Target: CSD domain-containing protein, from Erysipelotrichales: MLSKDEDRCVHGTCIWFSDEKGYGFLLSDDGVSSMVHYTDIKEPGFKRLYRGQRVTYEELETEKGRSARRVKYVKDFTSIADHSSL
Starting binder, a nanobody: DVQLVESGGGLVQPGGSLRLSCAYSGSGARVQAVDWYRQAPGKERELVAGILLIRGFYADSTNYADSVKGRFTISRDSAKNTVYLQMNSLKPEDTAVYYCNAIATRGKVVEFYWGQGTQVTVSS

In silico complex, binder last:
């Protein structure tokens, strides 16, 4: 549950992820990078992302830079169609 | 327009070492990560090692396939725009064409680039 002023849903791409270290980096479609920890990936069965994986997430500012929360895979049909209908 | 040029492949005896280089260049795009992949005859291309080239706290973070941990080391020289793969204790099973791969950004666009590959052959 995030603040009502920060209810942002961002689309982006995983640029790098380390299974060993349990974190990676996402690049938003607006060009902003965010760190993602595996515990913030909210998909069943996976605690990782692959390079090139399309995702949606919430951005939060931290002392080390931006972090991603509630990271979910983009379903090509549903998520993309909803955004492009604007 | 990111160009990747691999070098350093060759024939080596088991137990030997090689260092592969991946020189990346181009304008208008920022290289964010470089991975090494390999493909042996009759097998699928597989990840070997990767390195994150972003700035800040997580710069130079690395990732390795289990089969090469402890034997291979990925590194970079930022002044030369080059990523290296030091391969020690080589085994015949490491025989493959080795490819570097870059993920780069051009504004909002994410692009993937492949090199042409360099052959590594481990044989007595």
């Amino acid at each position: 549950m995030l603040s009502k002023d920060e209810d942002r849903c961002v689309h982006g791409t995983c640029i790098w992820f380390s299974d060993e270290k349990g974190y990676g980096f996402l690049l938003s479609d607006d060009g902003v990078s965010s760190m993602v920890h595996y515990t913030d990936i909210k998909e069943p069965g996976f605690k990782r992302l692959y390079r090139g994986q399309r995702v949606t997430y919430e951005e939060l500012e931290t002392e080390k830079g931006r972090s991603a929360r509630r990271v979910k895979y983009v379903k090509d049909f549903t998520s993309i169609a909803d955004h492009s209908s604007l | 327009d990111v160009q990747l040029v691999e070098s350093g492949g060759g024939l080596v005896q088991p137990g030997g070492s090689l260092r592969l280089s991946c020189a990346y260049s181009g304008s208008g795009a920022r290289v964010q990560a470089v991975d090494w992949y390999r493909q042996a005859p009759g097998k699928e291309r597989e990840l070997v090692a990767g390195i994150l080239l972003i700035r800040g706290f997580y710069a130079d973070s690395t990732n390795y396939a289990d089969s090469v941990k402890g034997r291979f080391t990925i590194s970079r020289d930022s002044a030369k725009n080059t990523v290296y793969l030091q391969m020690n204790s080589l085994k015949p099973e490491d025989t493959a064409v080795y490819y570097c791969n870059a993920i780069a950004t051009r504004g909002k666009v994410v692009e993937f680039y492949w090199g042409q590959g360099t052959q590594v052959t481990v044989s007595s």

Every structure here is computed, and every change in binding is a model's prediction rather than a laboratory observation. Residues are numbered sequentially along each chain shown, not by an antibody numbering scheme.

## Ala33Ser + Ile103Leu

The first variant carries two mutations in the starting binder. Ala33, in CDR1, makes a backbone hydrogen bond to the target's Arg51, a loop residue, while its small side chain adds no polar contact. Ile103, in CDR3, packs against the target's Ile15 and Arg51.

This variant scores above the starting binder in the predictions and becomes the current lead, so both mutations are carried forward. Ser33 keeps the backbone hydrogen bond to Arg51, and its side chain now also bonds to Arg51 and to the backbone of the target's Ile15. Leu103 packs on the same two residues as before. The new hydroxyl probably helps by giving polar partners something to bond to, but the pair was tested together, so the gain can't be assigned to either mutation.

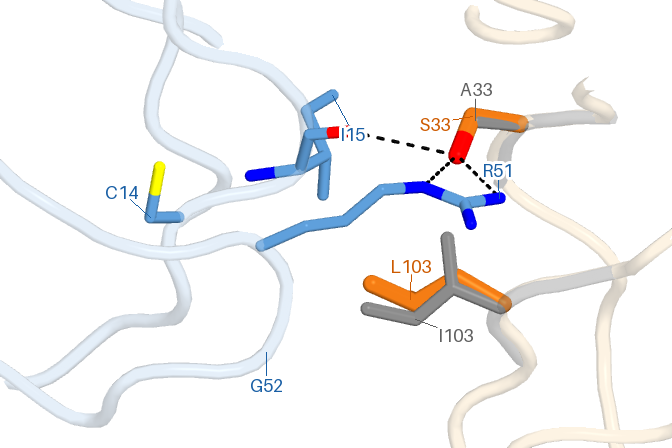
Ala33Ser + Ile103Leu near the target's Cys14, Ile15, Arg51 and Gly52, with old side chains in gray, new ones in orange and target residues in blue; the old binder is laid onto the new pose. The close-ups each come from a single predicted structure, whose polar contacts are dashed; some don't hold up in repeat predictions, and the text doesn't count them.

## Gln32Phe + Phe112Glu

Gln32, in CDR1, packs on the target's Leu27. Phe112, in CDR3, packs on Arg51 and Gly52 of the target, and its backbone pairs with the backbone of the target's His83. One mutation brings in an aromatic ring; the other replaces a ring with a negative charge.

The predicted effect is strongly negative, and the current lead stays as it was. The model no longer settles on a reliable placement for the binder, so there are no new contacts to interpret. A charged Glu112 may be poorly suited to a site where a large nonpolar ring had packed, though Phe32 could share the blame.

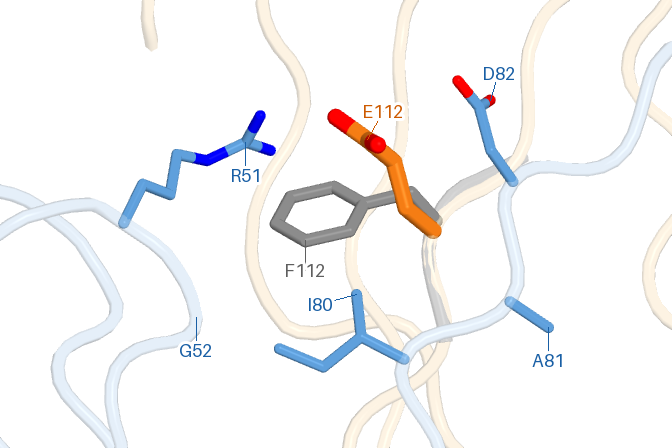
Phe112Glu, with the variant laid onto the earlier design's pose, beside the target's Arg51, Gly52, Ile80, Ala81 and Asp82.

## Tyr113Asn

Tyr113 is next to Phe112, near the end of CDR3, and packs on the target's His83, a strand residue. Asparagine is smaller and polar, with no aromatic ring.

The variant is predicted to bind about as well as the current lead, which is kept unchanged. Asn113 has no lasting contact with the target. The likely inference is that the ring's packing on His83 contributes little to the predicted affinity.

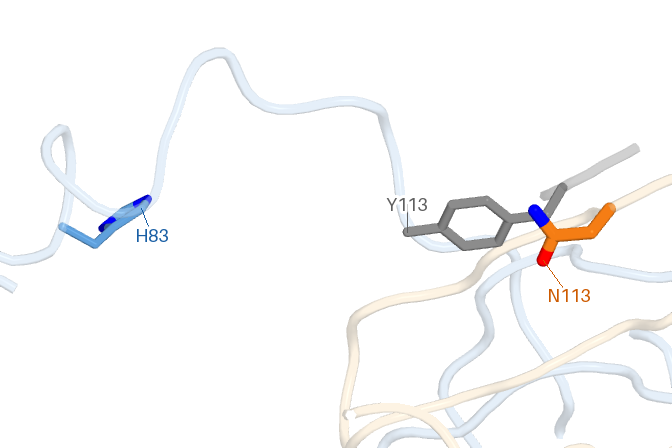
Tyr113Asn beside the target's His83.

## Leu52Ile + Ile54Tyr

Both mutations fall in CDR2. In the current lead, Leu52 packs on Ile15, Trp16 and Phe25, a nonpolar patch on the target's strands, and Ile54 also packs on Ile15. The first mutation keeps the size and greasy character of the side chain; the second adds a bulky ring with a hydroxyl.

This variant is predicted to bind far more weakly, so neither mutation is kept. The binder again has no dependable modelled position. The larger Tyr54 may be hard to fit, but the two mutations aren't separated here.

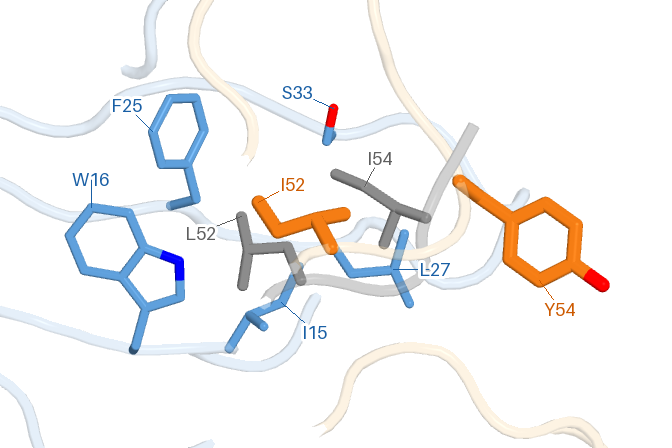
Leu52Ile + Ile54Tyr near the target's Ile15, Trp16, Phe25, Leu27 and Ser33.

## Asn101Trp

Asn101, in CDR3, holds the target's Arg51 through two hydrogen bonds, one from its backbone and one from its side chain. Tryptophan offers a broad aromatic surface in place of the compact amide.

The mutation is expected to reduce affinity, and the current lead stands. Trp101 packs on Arg51, but both of Asn101's hydrogen bonds are gone, as are all three made by the binder's Ser33. The bulk of tryptophan probably disturbs a compact polar cluster, and packing doesn't make up for it.

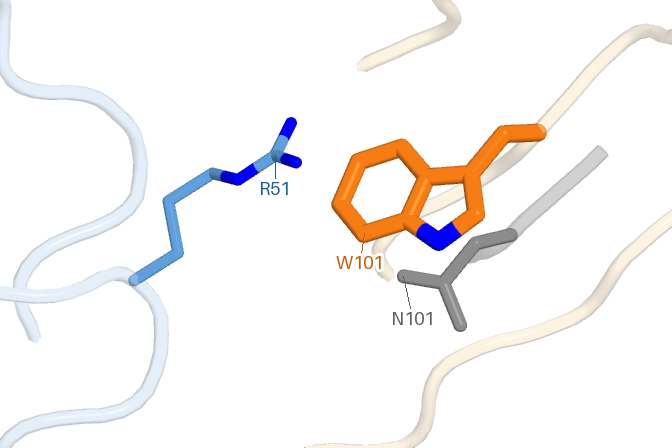
Asn101Trp beside the target's Arg51.

## Asp35Glu + Phe112Leu

Asp35, in CDR1, forms a salt bridge with the target's Arg51 and packs against it. Phe112 packs on Arg51 and Gly52, with its backbone paired to that of the target's His83. Glutamate keeps the negative charge on a longer side chain, and leucine keeps a nonpolar group but loses the ring.

Predicted binding is essentially level with the current lead, and neither mutation is adopted. Glu35 retains the salt bridge and also packs on the target's Trp16. Leu112 loses the packing, and its backbone now pairs with the target's Ala81 instead of His83. Keeping the charge at 35 and a nonpolar group at 112 may be why the change is tolerated, although a loss at one position could be hidden by a gain at the other.

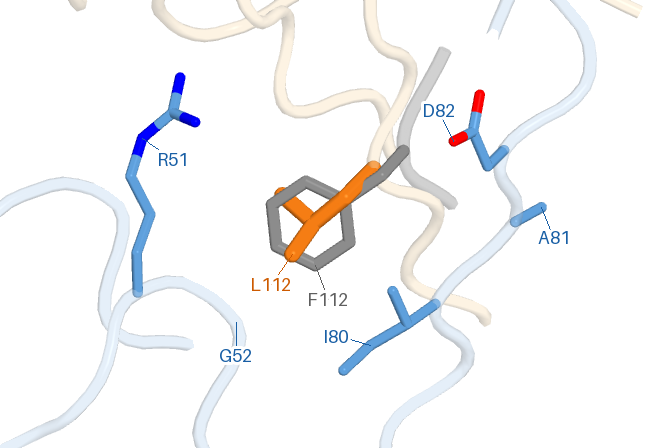
Phe112Leu near the target's Arg51, Gly52, Ile80, Ala81 and Asp82.

## Arg55Leu + Asn101Lys

Arg55, in CDR2, has only a marginal contact with the target's Ser33. Asn101 again supplies its two hydrogen bonds to the target's Arg51. Here the first mutation removes a positive charge and the second adds one.

The variant scores far below the current lead in the predictions and is set aside. Leu55 touches the target as slightly as Arg55 did, whereas Lys101 has no stable contact, and the binder's Ser33 loses its backbone hydrogen bond to Arg51. A lysine facing an arginine is likely to be repelled, which makes Lys101 the more probable cause, but the pair leaves this unproven.

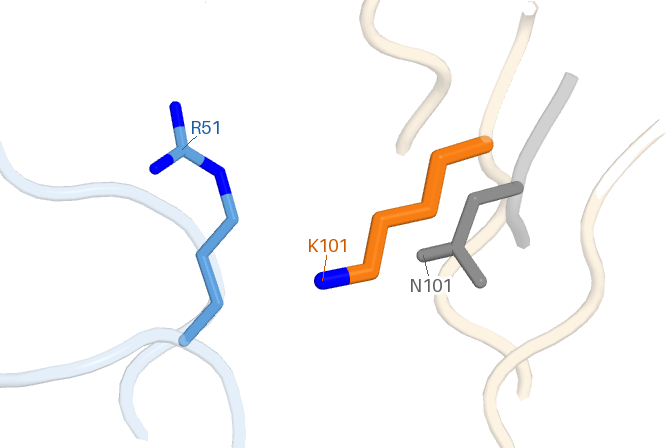
Asn101Lys beside the target's Arg51.

## Val34Ile

Val34 lies in CDR1 between two residues that engage Arg51, yet it only grazes that target residue itself. Isoleucine is slightly larger and equally nonpolar.

No meaningful change in affinity is predicted, and the current lead remains. Ile34 makes the same faint contact. Elsewhere, the binder's Lys69 now lies near the target's Lys21, a pairing of like charges. So small a change in size, at a position with so little contact, would be expected to matter little.

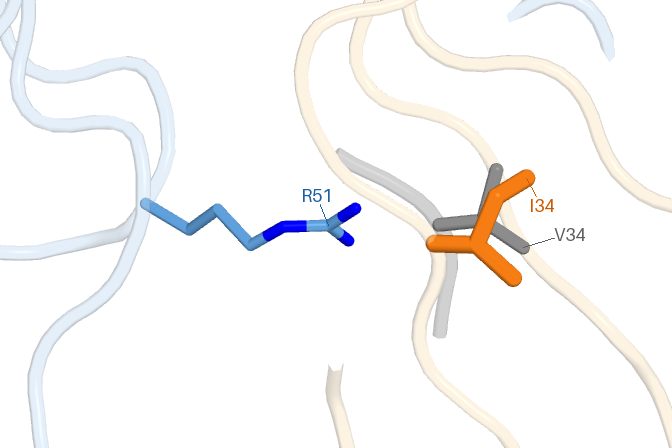
Val34Ile beside the target's Arg51.

## Phe112Ser

Phe112 is now changed alone. It still packs on the target's Arg51 and Gly52 and pairs through its backbone with His83. Serine is small and polar, so the mutation removes nearly all of the side chain's nonpolar surface.

The predicted loss of affinity is large, and the current lead is unchanged. No trustworthy placement of the binder emerges. With no second mutation to share the blame, the result suggests that this position needs a sizeable nonpolar side chain.

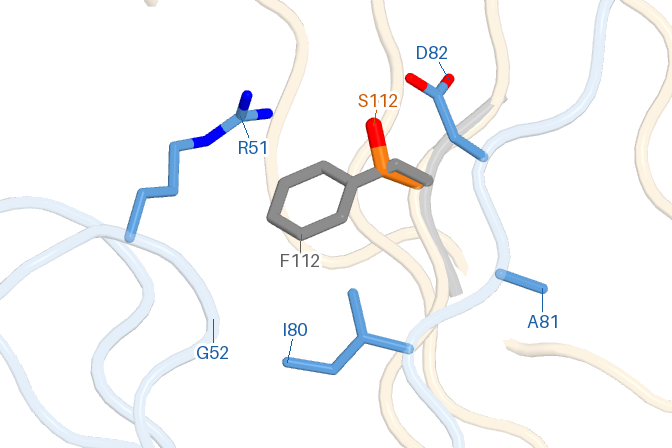
Phe112Ser, with the variant laid onto the earlier design's pose, near the target's Arg51, Gly52, Ile80, Ala81 and Asp82.

## Leu52Phe

Leu52, in CDR2, packs on the target's Ile15, Trp16 and Phe25. Phenylalanine is also nonpolar but larger, and it would place an aromatic ring among aromatic neighbors.

The variant is predicted to bind much more weakly than the current lead, and the mutation is dropped. Phe52 packs on the same three residues, but its neighbors lose contacts: Ile54 leaves the target's Ile15, and Tyr58 loses its packing on the target's Ser34 and its hydrogen bond to the backbone of Arg66. The added bulk may crowd the rest of CDR2.

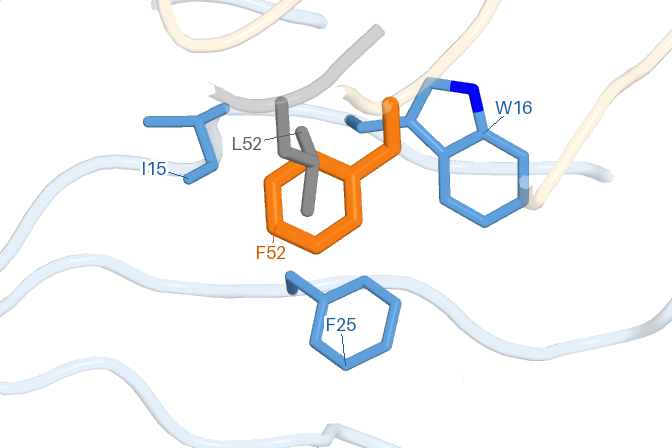
Leu52Phe near the target's Ile15, Trp16 and Phe25.

## Leu52Pro

The same leucine, with the same three target contacts, is now replaced by proline, a smaller nonpolar residue.

This mutation is expected to enhance affinity. The variant becomes the current lead, with Pro52 joining Ser33 and Leu103. Pro52 packs on Trp16 and Phe25 but not on Ile15, which Gln32 now covers. Ile54 gains packing on Phe25, and the binder's Ser61 packs on Trp16. Tyr58 gives up its contacts with the target's Ser33, Ser34 and Arg66. A smaller nonpolar side chain may leave neighboring residues more room against this patch.

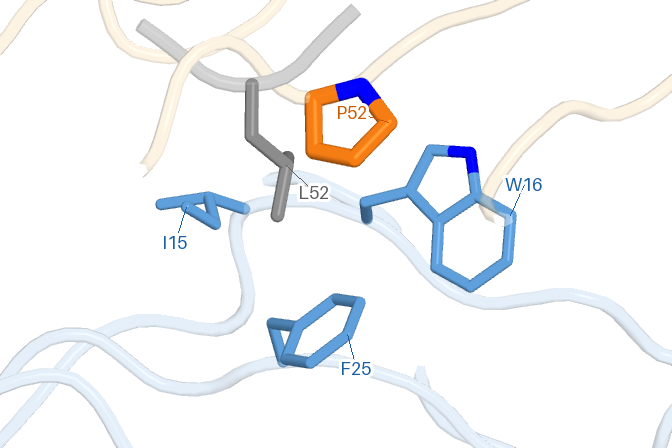
Leu52Pro near the target's Ile15, Trp16 and Phe25.

## Tyr58Leu

Tyr58, in CDR2, packs on Tyr23, Phe25 and Met35, all on the target's strands. Leucine is nonpolar too, but it is smaller and has neither ring nor hydroxyl.

The predicted effect is negative, and by a wide margin; Tyr58 is retained. Leu58 just grazes the target's Phe25 and Ser33. Gln32 and Ser33 of the binder lose their contacts with Ile15, and Pro52 loses Trp16. New contacts from Ile54 and Ser61 don't offset this. Leucine is probably too small to replace the tyrosine's broad aromatic surface.

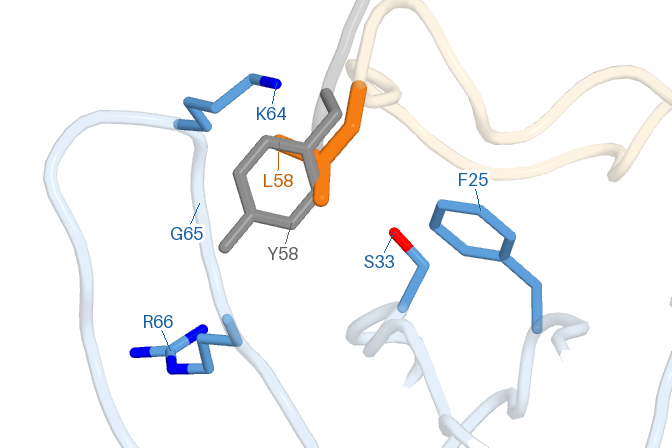
Tyr58Leu, with the old binder laid onto the new pose, near the target's Phe25, Ser33, Lys64, Gly65 and Arg66.

## Gln32Asn

In the current lead, Gln32 packs on the target's Ile15 and Leu27. Asparagine carries the same amide group on a shorter side chain.

Predicted affinity falls sharply, so the glutamine stays. Asn32 reaches Leu27 but not Ile15, and the whole binder shifts in the model. Ser33 loses its backbone hydrogen bond to the target's Arg51 and its bond to the backbone of Ile15, while Pro52 moves off Trp16. The shorter side chain plausibly fails to span both nonpolar residues.

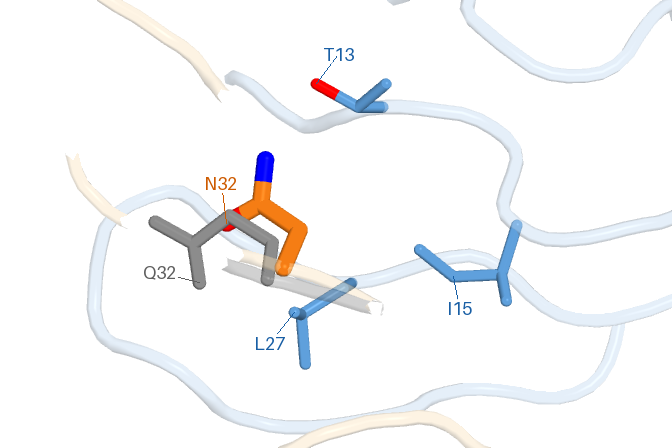
Gln32Asn, with the old binder laid onto the new pose, near the target's Thr13, Ile15 and Leu27.

## Leu103Ile

This mutation returns CDR3 position 103 to its original residue while the rest of the current lead is kept. Leu103 packs on the target's Ile15 and Arg51. Isoleucine has the same size and polarity and differs only in shape.

The variant is predicted to bind far more weakly, and Leu103 is kept. Ile103 packs on the same two residues, yet the binder shifts, and Ser33 again loses two hydrogen bonds, to Arg51 and to the backbone of Ile15. The contacts at position 103 don't explain so large an effect; a difference in side-chain shape is the most that can be suggested.

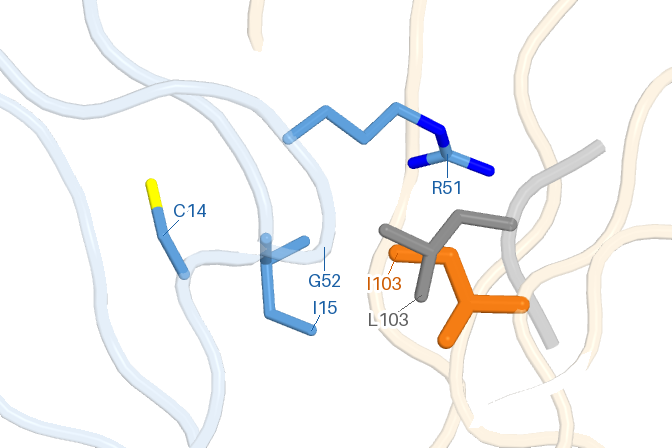
Leu103Ile near the target's Cys14, Ile15, Arg51 and Gly52.

## Arg55Asp

Arg55, in CDR2, has no stable contact with the target in the current lead. Aspartate is shorter and reverses the charge from positive to negative.

The variant scores above the current lead in the predictions and replaces it, adding Asp55 to Ser33, Pro52 and Leu103. Asp55 doesn't touch the target either. The new contacts appear in CDR3, where the backbone of Val110 pairs with the backbones of the target's Ser79 and Ala81. Nothing in the contacts links the mutation to that change, so the cause remains open.

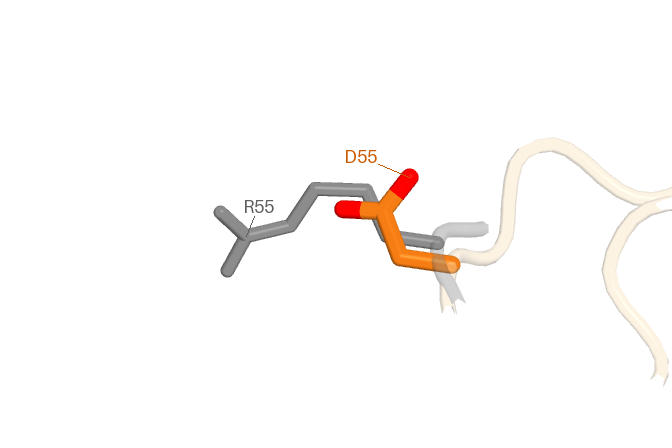
Arg55Asp in CDR2, where no target residue is close enough to be drawn.

## Ala102Tyr + Phe112Met

Ala102, in CDR3, only brushes the target's Arg51. Phe112 now packs on Arg51, Gly52, Ile80 and Asp82, and its backbone pairs with Ala81 and His83. The first mutation adds a large ring; the second exchanges a ring for a flexible nonpolar chain.

This variant is predicted to bind far more weakly, and neither mutation is carried forward. Tyr102 gains no real contact despite its size. Met112 keeps its backbone pairing but packs only on Arg51 and Ile80, and Val110 loses its pairing with Ser79. Methionine may cover less of the surface than the ring did, but Tyr102's bulk could equally be responsible.

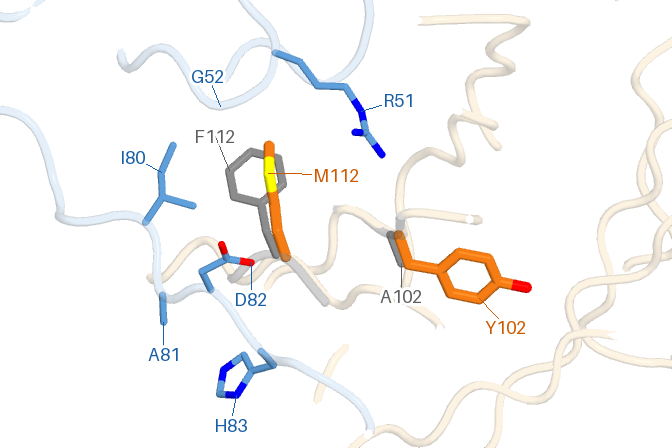
Ala102Tyr + Phe112Met near the target's Arg51, Gly52, Ile80, Ala81, Asp82 and His83.

## The final design

The best design by prediction carries Ala33Ser, Leu52Pro, Arg55Asp and Ile103Leu, and is predicted to bind far more tightly than the starting binder.

Final binder: DVQLVESGGGLVQPGGSLRLSCAYSGSGARVQSVDWYRQAPGKERELVAGIPLIDGFYADSTNYADSVKGRFTISRDSAKNTVYLQMNSLKPEDTAVYYCNALATRGKVVEFYWGQGTQVTVSS

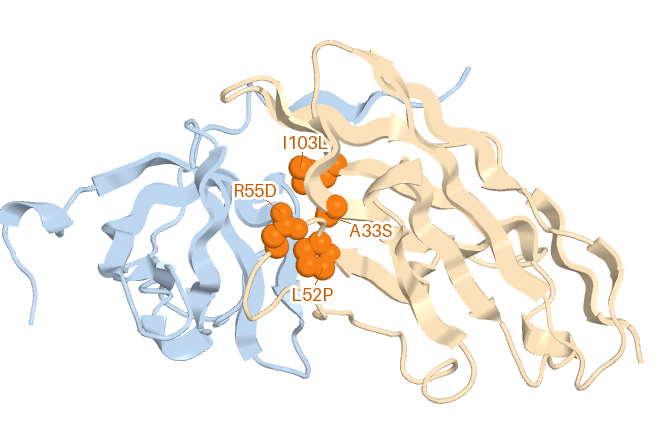
The whole final complex, with the target in pale blue, the binder in pale orange and the side chains that differ from the start as orange spheres.

## What this target favors in a binder

The predictions favor a compact polar grip on the target's Arg51, flanked by nonpolar packing. An acid at position 35 supplies the salt bridge. Asn101 adds hydrogen bonds, and both replacements tried there, one bulky and one positively charged, did worse, the lysine in a pair. Ser33 fits the same cluster, although it was tested only alongside Leu103.

Against the strand patch of Ile15, Trp16, Phe25 and Leu27, size and shape matter as much as greasiness. Position 52 favors a small proline over leucine and disfavors phenylalanine. Position 103 favors leucine over isoleucine, position 32 needs the reach of glutamine, and position 58 needs the broad ring of tyrosine.

At the other edge, position 112 calls for a large nonpolar side chain, best kept as phenylalanine. Serine alone is predicted to be very damaging; leucine was tolerated and methionine was not, each in a pair. Positions 34 and 113 appear forgiving of the single changes tried. Asp55 is favored for reasons the contacts don't show.

The things to avoid are positive charge or bulk near Arg51, polar replacements at 112, and oversized side chains at 52. A preserved list of contacts is no guarantee either: Leu52Phe and Leu103Ile both kept their own and were still predicted to bind far more weakly.